Target, the bacterial endoribonuclease YbeY: MLSSVNLTRQSSPRLPFLALADEILGPKYDLSLVFIGDQRARKLNHTHRGKTYIPNVLSFPIAKSTGEIFINLIQVRRECKNFGHSPRAHCAFIFIHGLLHLKGYAHSSRMEEKERAYMRHFIFNDQKHRHRP

Starting design, a 94-residue minibinder: MTEKELIEEHQKQAKKERKLILEAIQNAKSKKAAEAFEKLLKYFEDAKAYVEKKASKGGLSEELKLTRLEFNIIIVKVRLKRAREKEKEEKEKK

Computed backbone of the complex, before any changes:
Amino acid sequence: MLSSVNLTRQSSPRLPFLALADEILGPKYDLSLVFIGDQRARKLNHTHRGKTYIPNVLSFPIAKSTGEIFINLIQVRRECKNFGHSPRAHCAFIFIHGLLHLKGYAHSSRMEEKERAYMRHFIFNDQKHRHRP
Amino acid sequence: MTEKELIEEHQKQAKKERKLILEAIQNAKSKKAAEAFEKLLKYFEDAKAYVEKKASKGGLSEELKLTRLEFNIIIVKVRLKRAREKEKEEKEKK
């Protein structure tokens, strides 16, 4: 189940957020997805994690099958080229990262391997629905 | 109180507030889903208005509290919107 809101002036990317969440967390996970900008992201990171940098994503589990993801669309657009991604592809990558944290992965080579696998699966399915010029 | 200790105290309060949100989510599986979130929204909005009305003495603890309440309100509003949409869908099936 997915509840979402965009608190920014930018359009959120059109991505299969529910399908990605169902694949990684299962269809019974109750997820809130909020798109935010730099100021809200910085405040949230400071208040909840004690960090002062501007994050791209923050994930907060509430219970075993309930959680929240906040995506900073401004940071996604700013950093995507450094990852070799379009903004849309990078938003998918960042969302997958947040989902894996909710699933219980810590930052590790195993998590990075899972990120790459899910990202490859997303790219493959996304290319099937788009024609390259 | 050090900045680190203050942030830790606010993290503890945030965990308590997230339990209230979880209870509302669980109650929302009942027939009056939107009512559970409406009550919780009012609770957080009243708390935020009270903090805003009281002048800050130097700000970090007040700023942290306002940030917690702001994000609690955002999450409850997202869930309230979904609960109202679901109730509307159920009525239209009849």

The site on YbeY combines a helical stretch, from Arg40 to Arg49, with neighboring strands that carry the N-terminal residues, Asp30, Ser32, Val34, Ile62, Glu68 and Phe70. The binder meets it with its first and third helices. All structures and binding outcomes here are computed, and none has been tested by experiment. Each mutant is made from the running best, initially the starting design, and replaces it only if predicted to bind better.

The first substitution is L64V, in the binder's third helix, where Leu64 packs against the target's Thr47. In simulations of the complex, this mutant binds less favorably than the running best. Valine still meets Thr47, but binder Ile7 loses target Gly50, and the salt bridge from binder Glu70 to target Lys43 opens. The shorter side chain may seat the binder differently against the target helix.

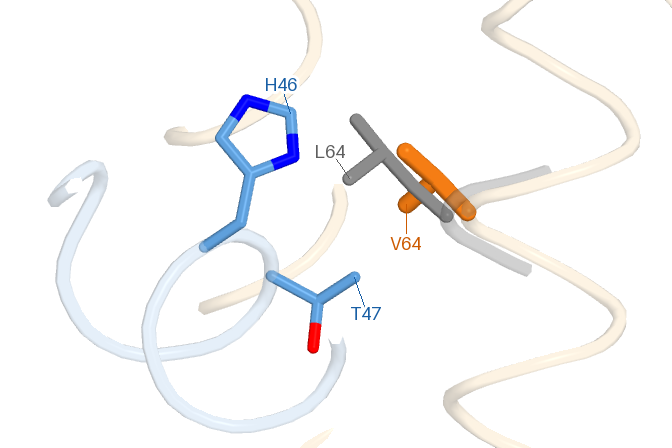
L64V beside target His46 and Thr47, with the old side chain gray, the new one orange and target residues blue. These views use one predicted model apiece and draw its polar contacts as dashes; the text goes by what most predictions agree on, which may be fewer bonds.

I75V shortens binder Ile75, which rests on the target's Glu68 and Phe70. The predicted consequence is preserved binding. Valine keeps Glu68 and gives up Phe70, while binder Arg79 gains hydrogen bonds to the backbone of target Asp30 and Gly67, which may offset the lost packing.

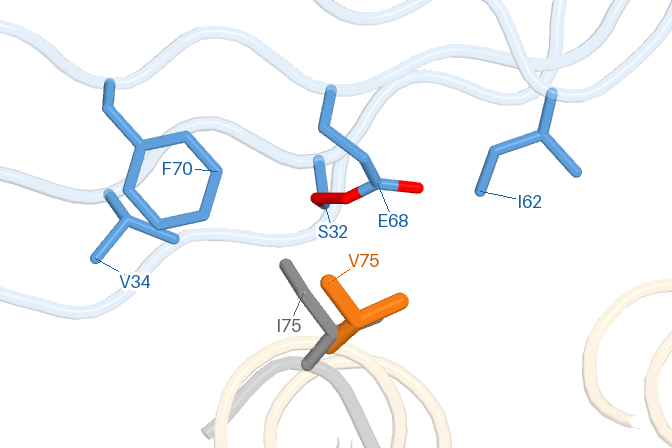
I75V with target Ser32, Val34, Ile62, Glu68 and Phe70.

I25V makes the same change in the first helix, where Ile25 only grazes target Asp30 and Thr66. This mutant is predicted to bind about as well as the running best. Valine grazes the same residues, so the missing methyl group probably contributed little.

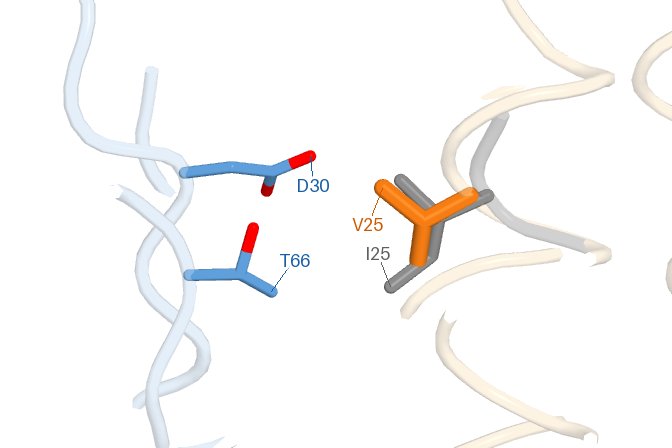
I25V near target Asp30 and Thr66.

I7Q puts a polar side chain in place of binder Ile7, which lies against target His46 and Gly50. According to the prediction, the mutant binds worse than the running best. Glutamine packs on His46 and hydrogen-bonds to it, but leaves Gly50. Nonpolar cover over the exposed glycine backbone seems worth more than the added bond.

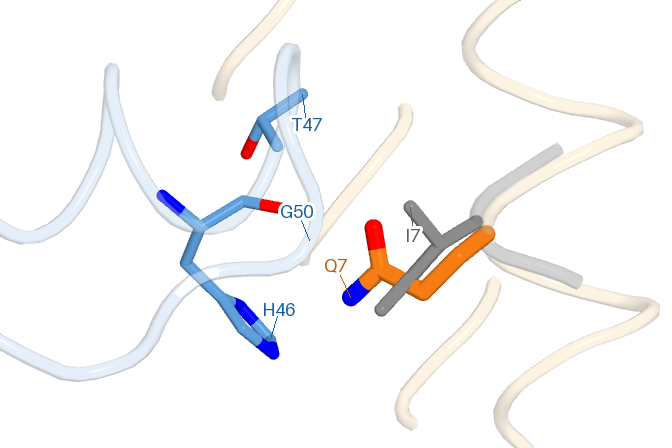
I7Q with target His46, Thr47 and Gly50.

L64A cuts binder Leu64, the partner of target Thr47, back to a methyl group. The computed verdict is that binding worsens. Alanine hardly reaches Thr47, binder Ile7 comes away from target His46, and the Glu70 bridge to target Lys43 is lost. As with valine, leucine's reach appears to be missed.

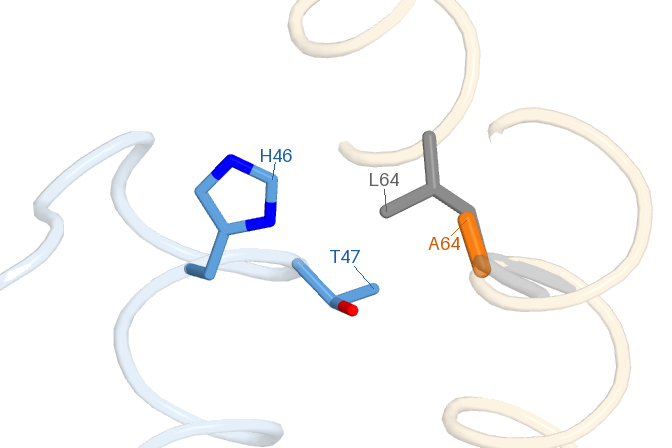
L64A beside target His46 and Thr47.

I74Y introduces an aromatic ring where binder Ile74 packs against target Leu7 and Val34. Following this substitution, the target is expected to be bound far worse than by the running best. Tyrosine keeps Leu7 but trades Val34 for packing and a hydrogen bond with target Arg40, and the Glu70 bridge to Lys43 breaks. The ring is probably too large for the space isoleucine fills.

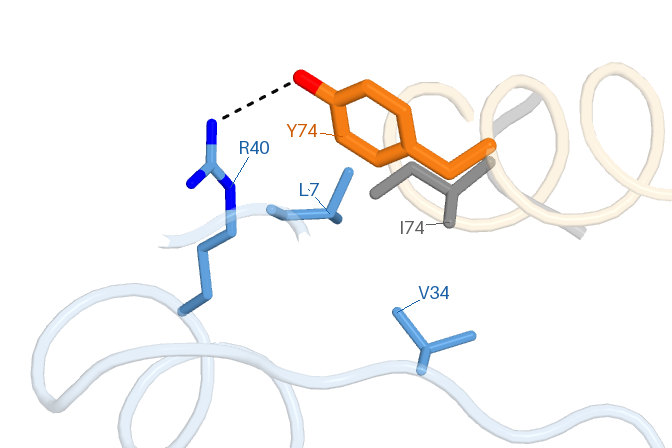
I74Y with target Leu7, Val34 and Arg40.

L64E places a negative charge where binder Leu64 covers target Thr47. In simulations, this mutant binds far less favorably than the running best. Glutamate still packs on Thr47 and even hydrogen-bonds to it and to target His46. Those bonds probably cannot repay the cost of drawing a carboxylate out of water into a spot suited to a nonpolar group.

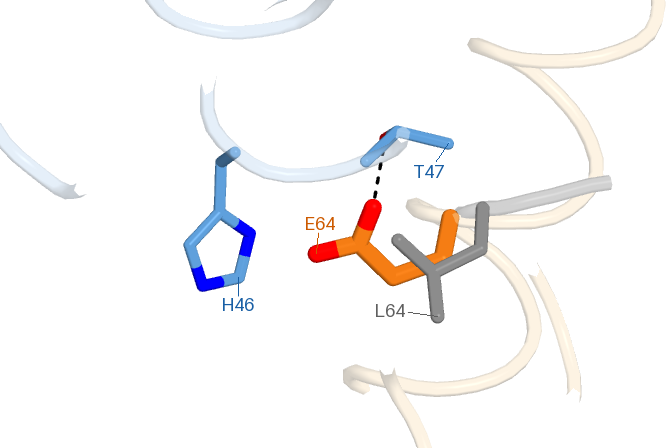
L64E beside target His46 and Thr47.

R82V replaces binder Arg82, which leans on the target's Met1, with a small branched residue. In the model, binding is preserved. Valine packs on target Ser3 instead, suggesting that neither the charge nor this contact with Met1 is essential.

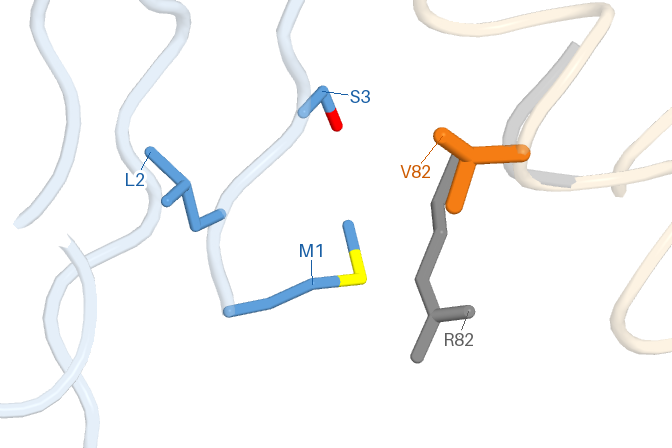
R82V with target Met1, Leu2 and Ser3.

H10V alters binder His10, a first-helix residue with no stable contact to the target. The prediction has this mutant binding about as well as the running best. Valine just brushes target Thr47. The Glu70 bridge to Lys43 disappears here too, so its loss alone is unlikely to explain the earlier setbacks.

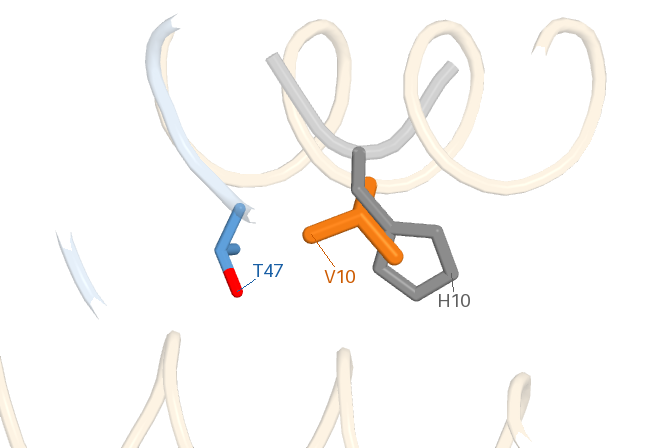
H10V near target Thr47.

L60K adds a positive charge at binder Leu60, which makes only glancing contact with target His46. According to the prediction, the mutant binds no differently from the running best. Lysine is equally distant, and its charge can presumably stay in water at the rim of the interface.

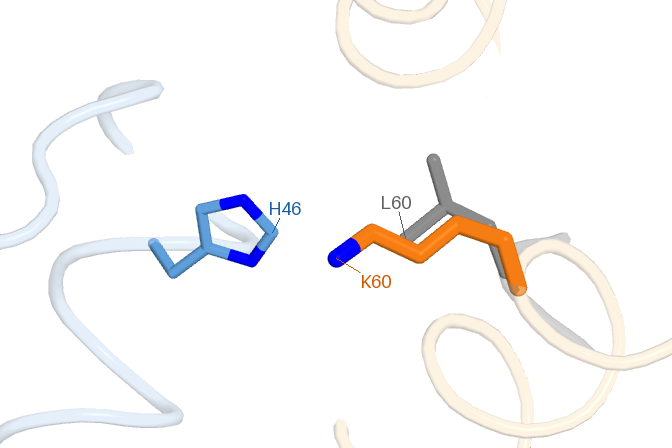
L60K near target His46.

L64Q swaps binder Leu64, packed on target Thr47, for a neutral polar residue of similar length. The modelled verdict is worsened binding. Glutamine only skims target His46 and Thr47, binder Ile7 loses His46, and the Glu70 bridge to Lys43 opens. Taken with valine, alanine and glutamate, this suggests that the position needs both leucine's size and its nonpolar surface.

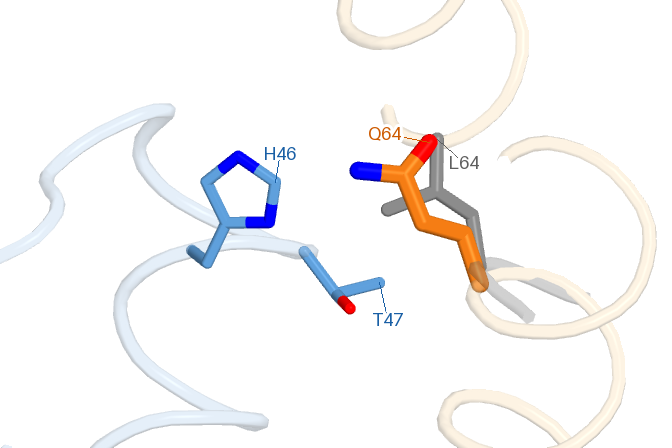
L64Q beside target His46 and Thr47.

L22N makes binder Leu22 polar where it sits against target Ile62 and Ala63. After this substitution, the target is predicted to be bound as well as by the running best. Asparagine retains Ile62 and drops Ala63, while binder Arg79 picks up hydrogen bonds to the backbone of target Asp30 and Gly67. Either those compensate or the Ala63 contact matters little.

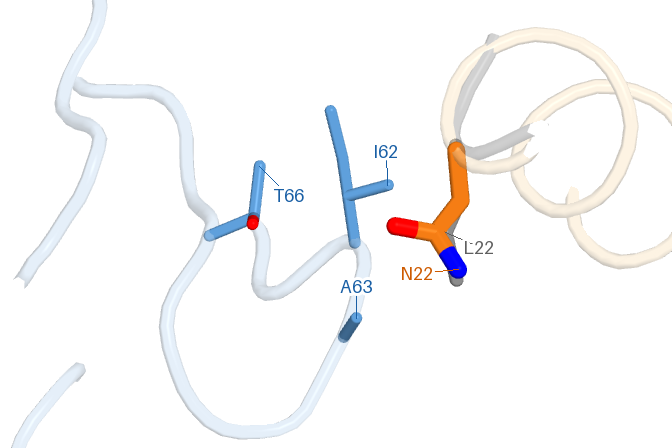
L22N with target Ile62, Ala63 and Thr66.

I74W puts the largest side chain in place of binder Ile74, against target Leu7 and Val34. In simulations, this mutant binds far less favorably than the running best. No reliable pose emerges, so its contacts cannot be described. The result agrees with tyrosine in suggesting too little room for a large ring.

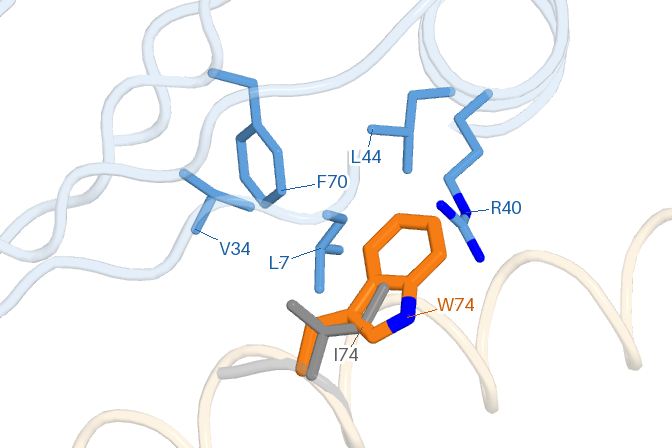
I74W with target Leu7, Val34, Arg40, Leu44 and Phe70.

R82I exchanges binder Arg82, which rests on target Met1, for isoleucine. The predicted consequence is weakened binding. Isoleucine packs on both Met1 and Ser3 of the target, and the contacts do not explain why it fares worse when valine is tolerated.

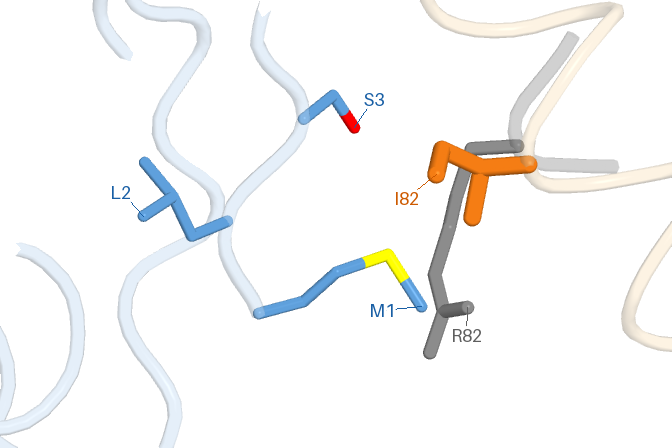
R82I with target Met1, Leu2 and Ser3.

Q11R lengthens and charges binder Gln11, which packs on target His48 and hydrogen-bonds to its backbone. This mutant is expected to bind about as well as the running best. Arginine reproduces both interactions, so a long side chain with a hydrogen-bond donor seems sufficient. The starting design remains the running best.

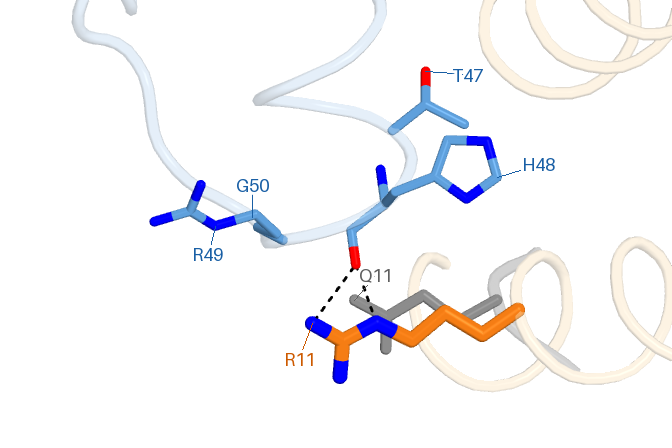
Q11R with target Thr47, His48, Arg49 and Gly50.

S30E changes Ser30 in the binder's first helix, a residue without any persistent target contact. According to the prediction, the mutant binds better than the running best, and S30E is carried forward. Glutamate has no persistent contact either, so the interface offers no direct explanation. It favors helices more than serine does and might steady the binder's fold.

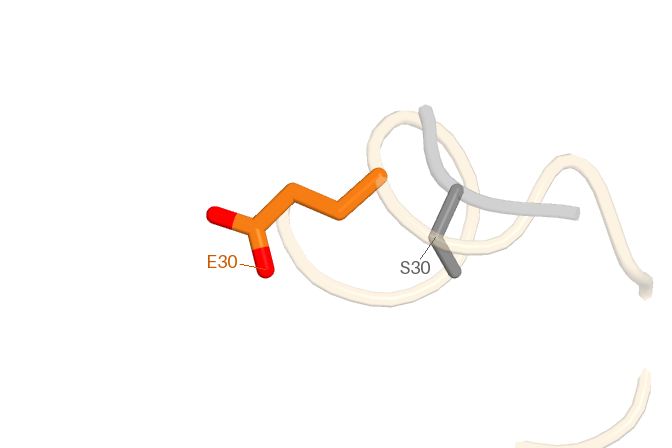
S30E, with no target residue close enough to be drawn.

R18A, made on the S30E design, trims binder Arg18, which packs against target Ile62. The computed verdict is improved binding, and the running best becomes S30E/R18A. Alanine scarcely touches Ile62, but binder Leu22 gains target Thr66 and binder Lys86 gains target Met1. Removing a long, charged side chain may let the binder settle more closely elsewhere.

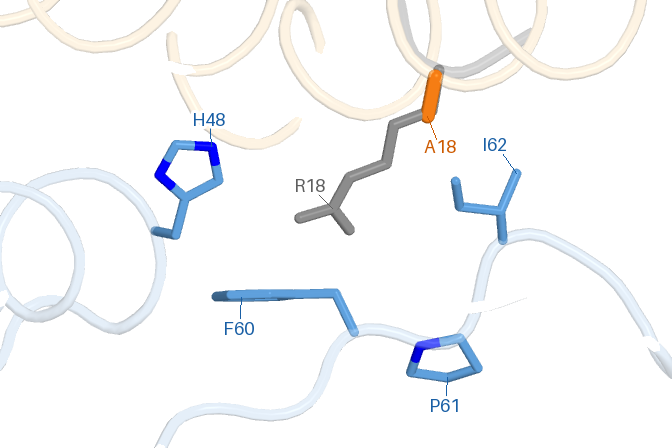
R18A with target His48, Phe60, Pro61 and Ile62.

R68N shortens and neutralizes binder Arg68, which lightly touches target Thr47 and His48. Following this substitution, the target is predicted to be bound far worse than by the running best. Asparagine hydrogen-bonds to His48, and binder Arg79 gains a bond to target Ser32. However, target Asp30 loses both a salt bridge with binder Lys29 and a backbone bond with Arg79, and the Glu70 bridge to Lys43 breaks. Such scattered changes suggest that Arg68 helps hold the overall arrangement.

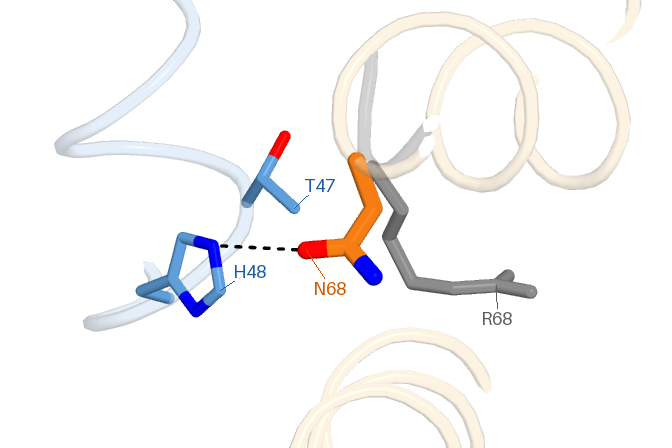
R68N beside target Thr47 and His48.

I75V is now tried on S30E/R18A, where binder Ile75 still rests on target Glu68 and Phe70. In simulations, the mutant binds as favorably as the running best, and it is not carried forward. Valine again keeps only Glu68, this time with no gains elsewhere, so this contact with Phe70 appears dispensable.

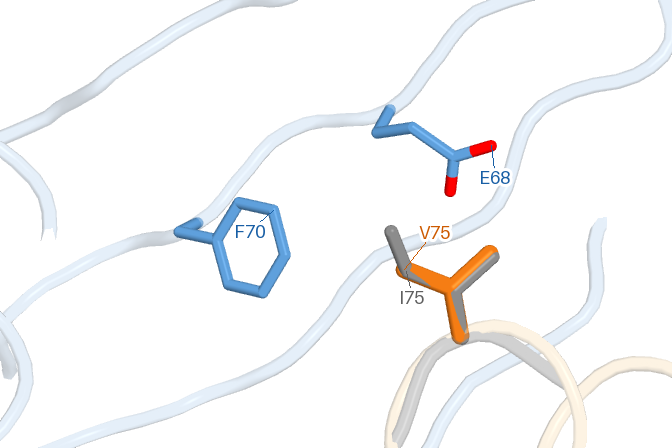
I75V on the S30E/R18A design, with target Glu68 and Phe70.

The best design overall is S30E/R18A, which has a confidently modelled interface and is predicted to bind better than the start.

Final design: MTEKELIEEHQKQAKKEAKLILEAIQNAKEKKAAEAFEKLLKYFEDAKAYVEKKASKGGLSEELKLTRLEFNIIIVKVRLKRAREKEKEEKEKK

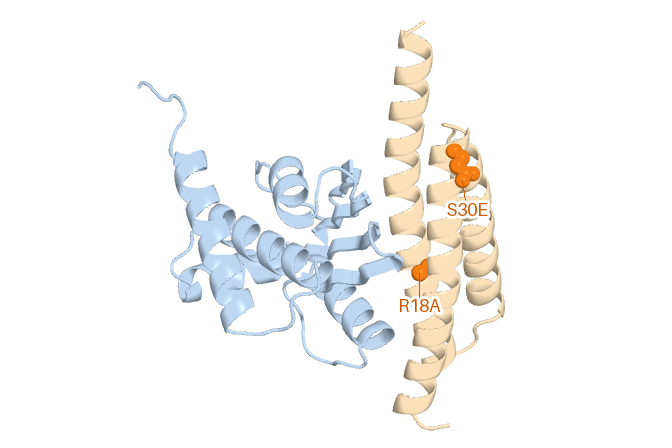
The final complex, with the target pale blue, the binder pale orange and the side chains changed from the start as orange spheres.

The predictions favor a binder that meets YbeY with well-fitted aliphatic side chains: isoleucine at binder position 74 against target Leu7 and Val34, leucine at 64 over Thr47, and isoleucine at 7 across His46 and Gly50. They also favor keeping binder Arg68, despite its slight contact, along with alanine at 18 and glutamate at 30. Position 11 accepts glutamine or arginine as a donor to the target's His48 backbone, and positions 10, 22, 25, 60 and 75 tolerate the substitutions tried.

Other binder residues share the interface but were never varied, so their requirements are untested. Phe71 lies on target Arg40, Leu44 and Phe70, Thr67 on Lys43 and Thr47, and Val78 on the N-terminal strand. Binder Glu3 hydrogen-bonds to target His46, Glu70 pairs with Arg40 and Lys43, Arg79 with Asp30 and Glu68, and Lys29 with Asp30.

The predictions argue against large aromatic rings at binder position 74, smaller or polar residues at 64 (above all glutamate), glutamine at 7, asparagine at 68 and isoleucine at 82. At positions 7, 64, 68 and 74, mutants that gain a hydrogen bond are still predicted to bind worse, so fit appears to count for more than an added polar contact.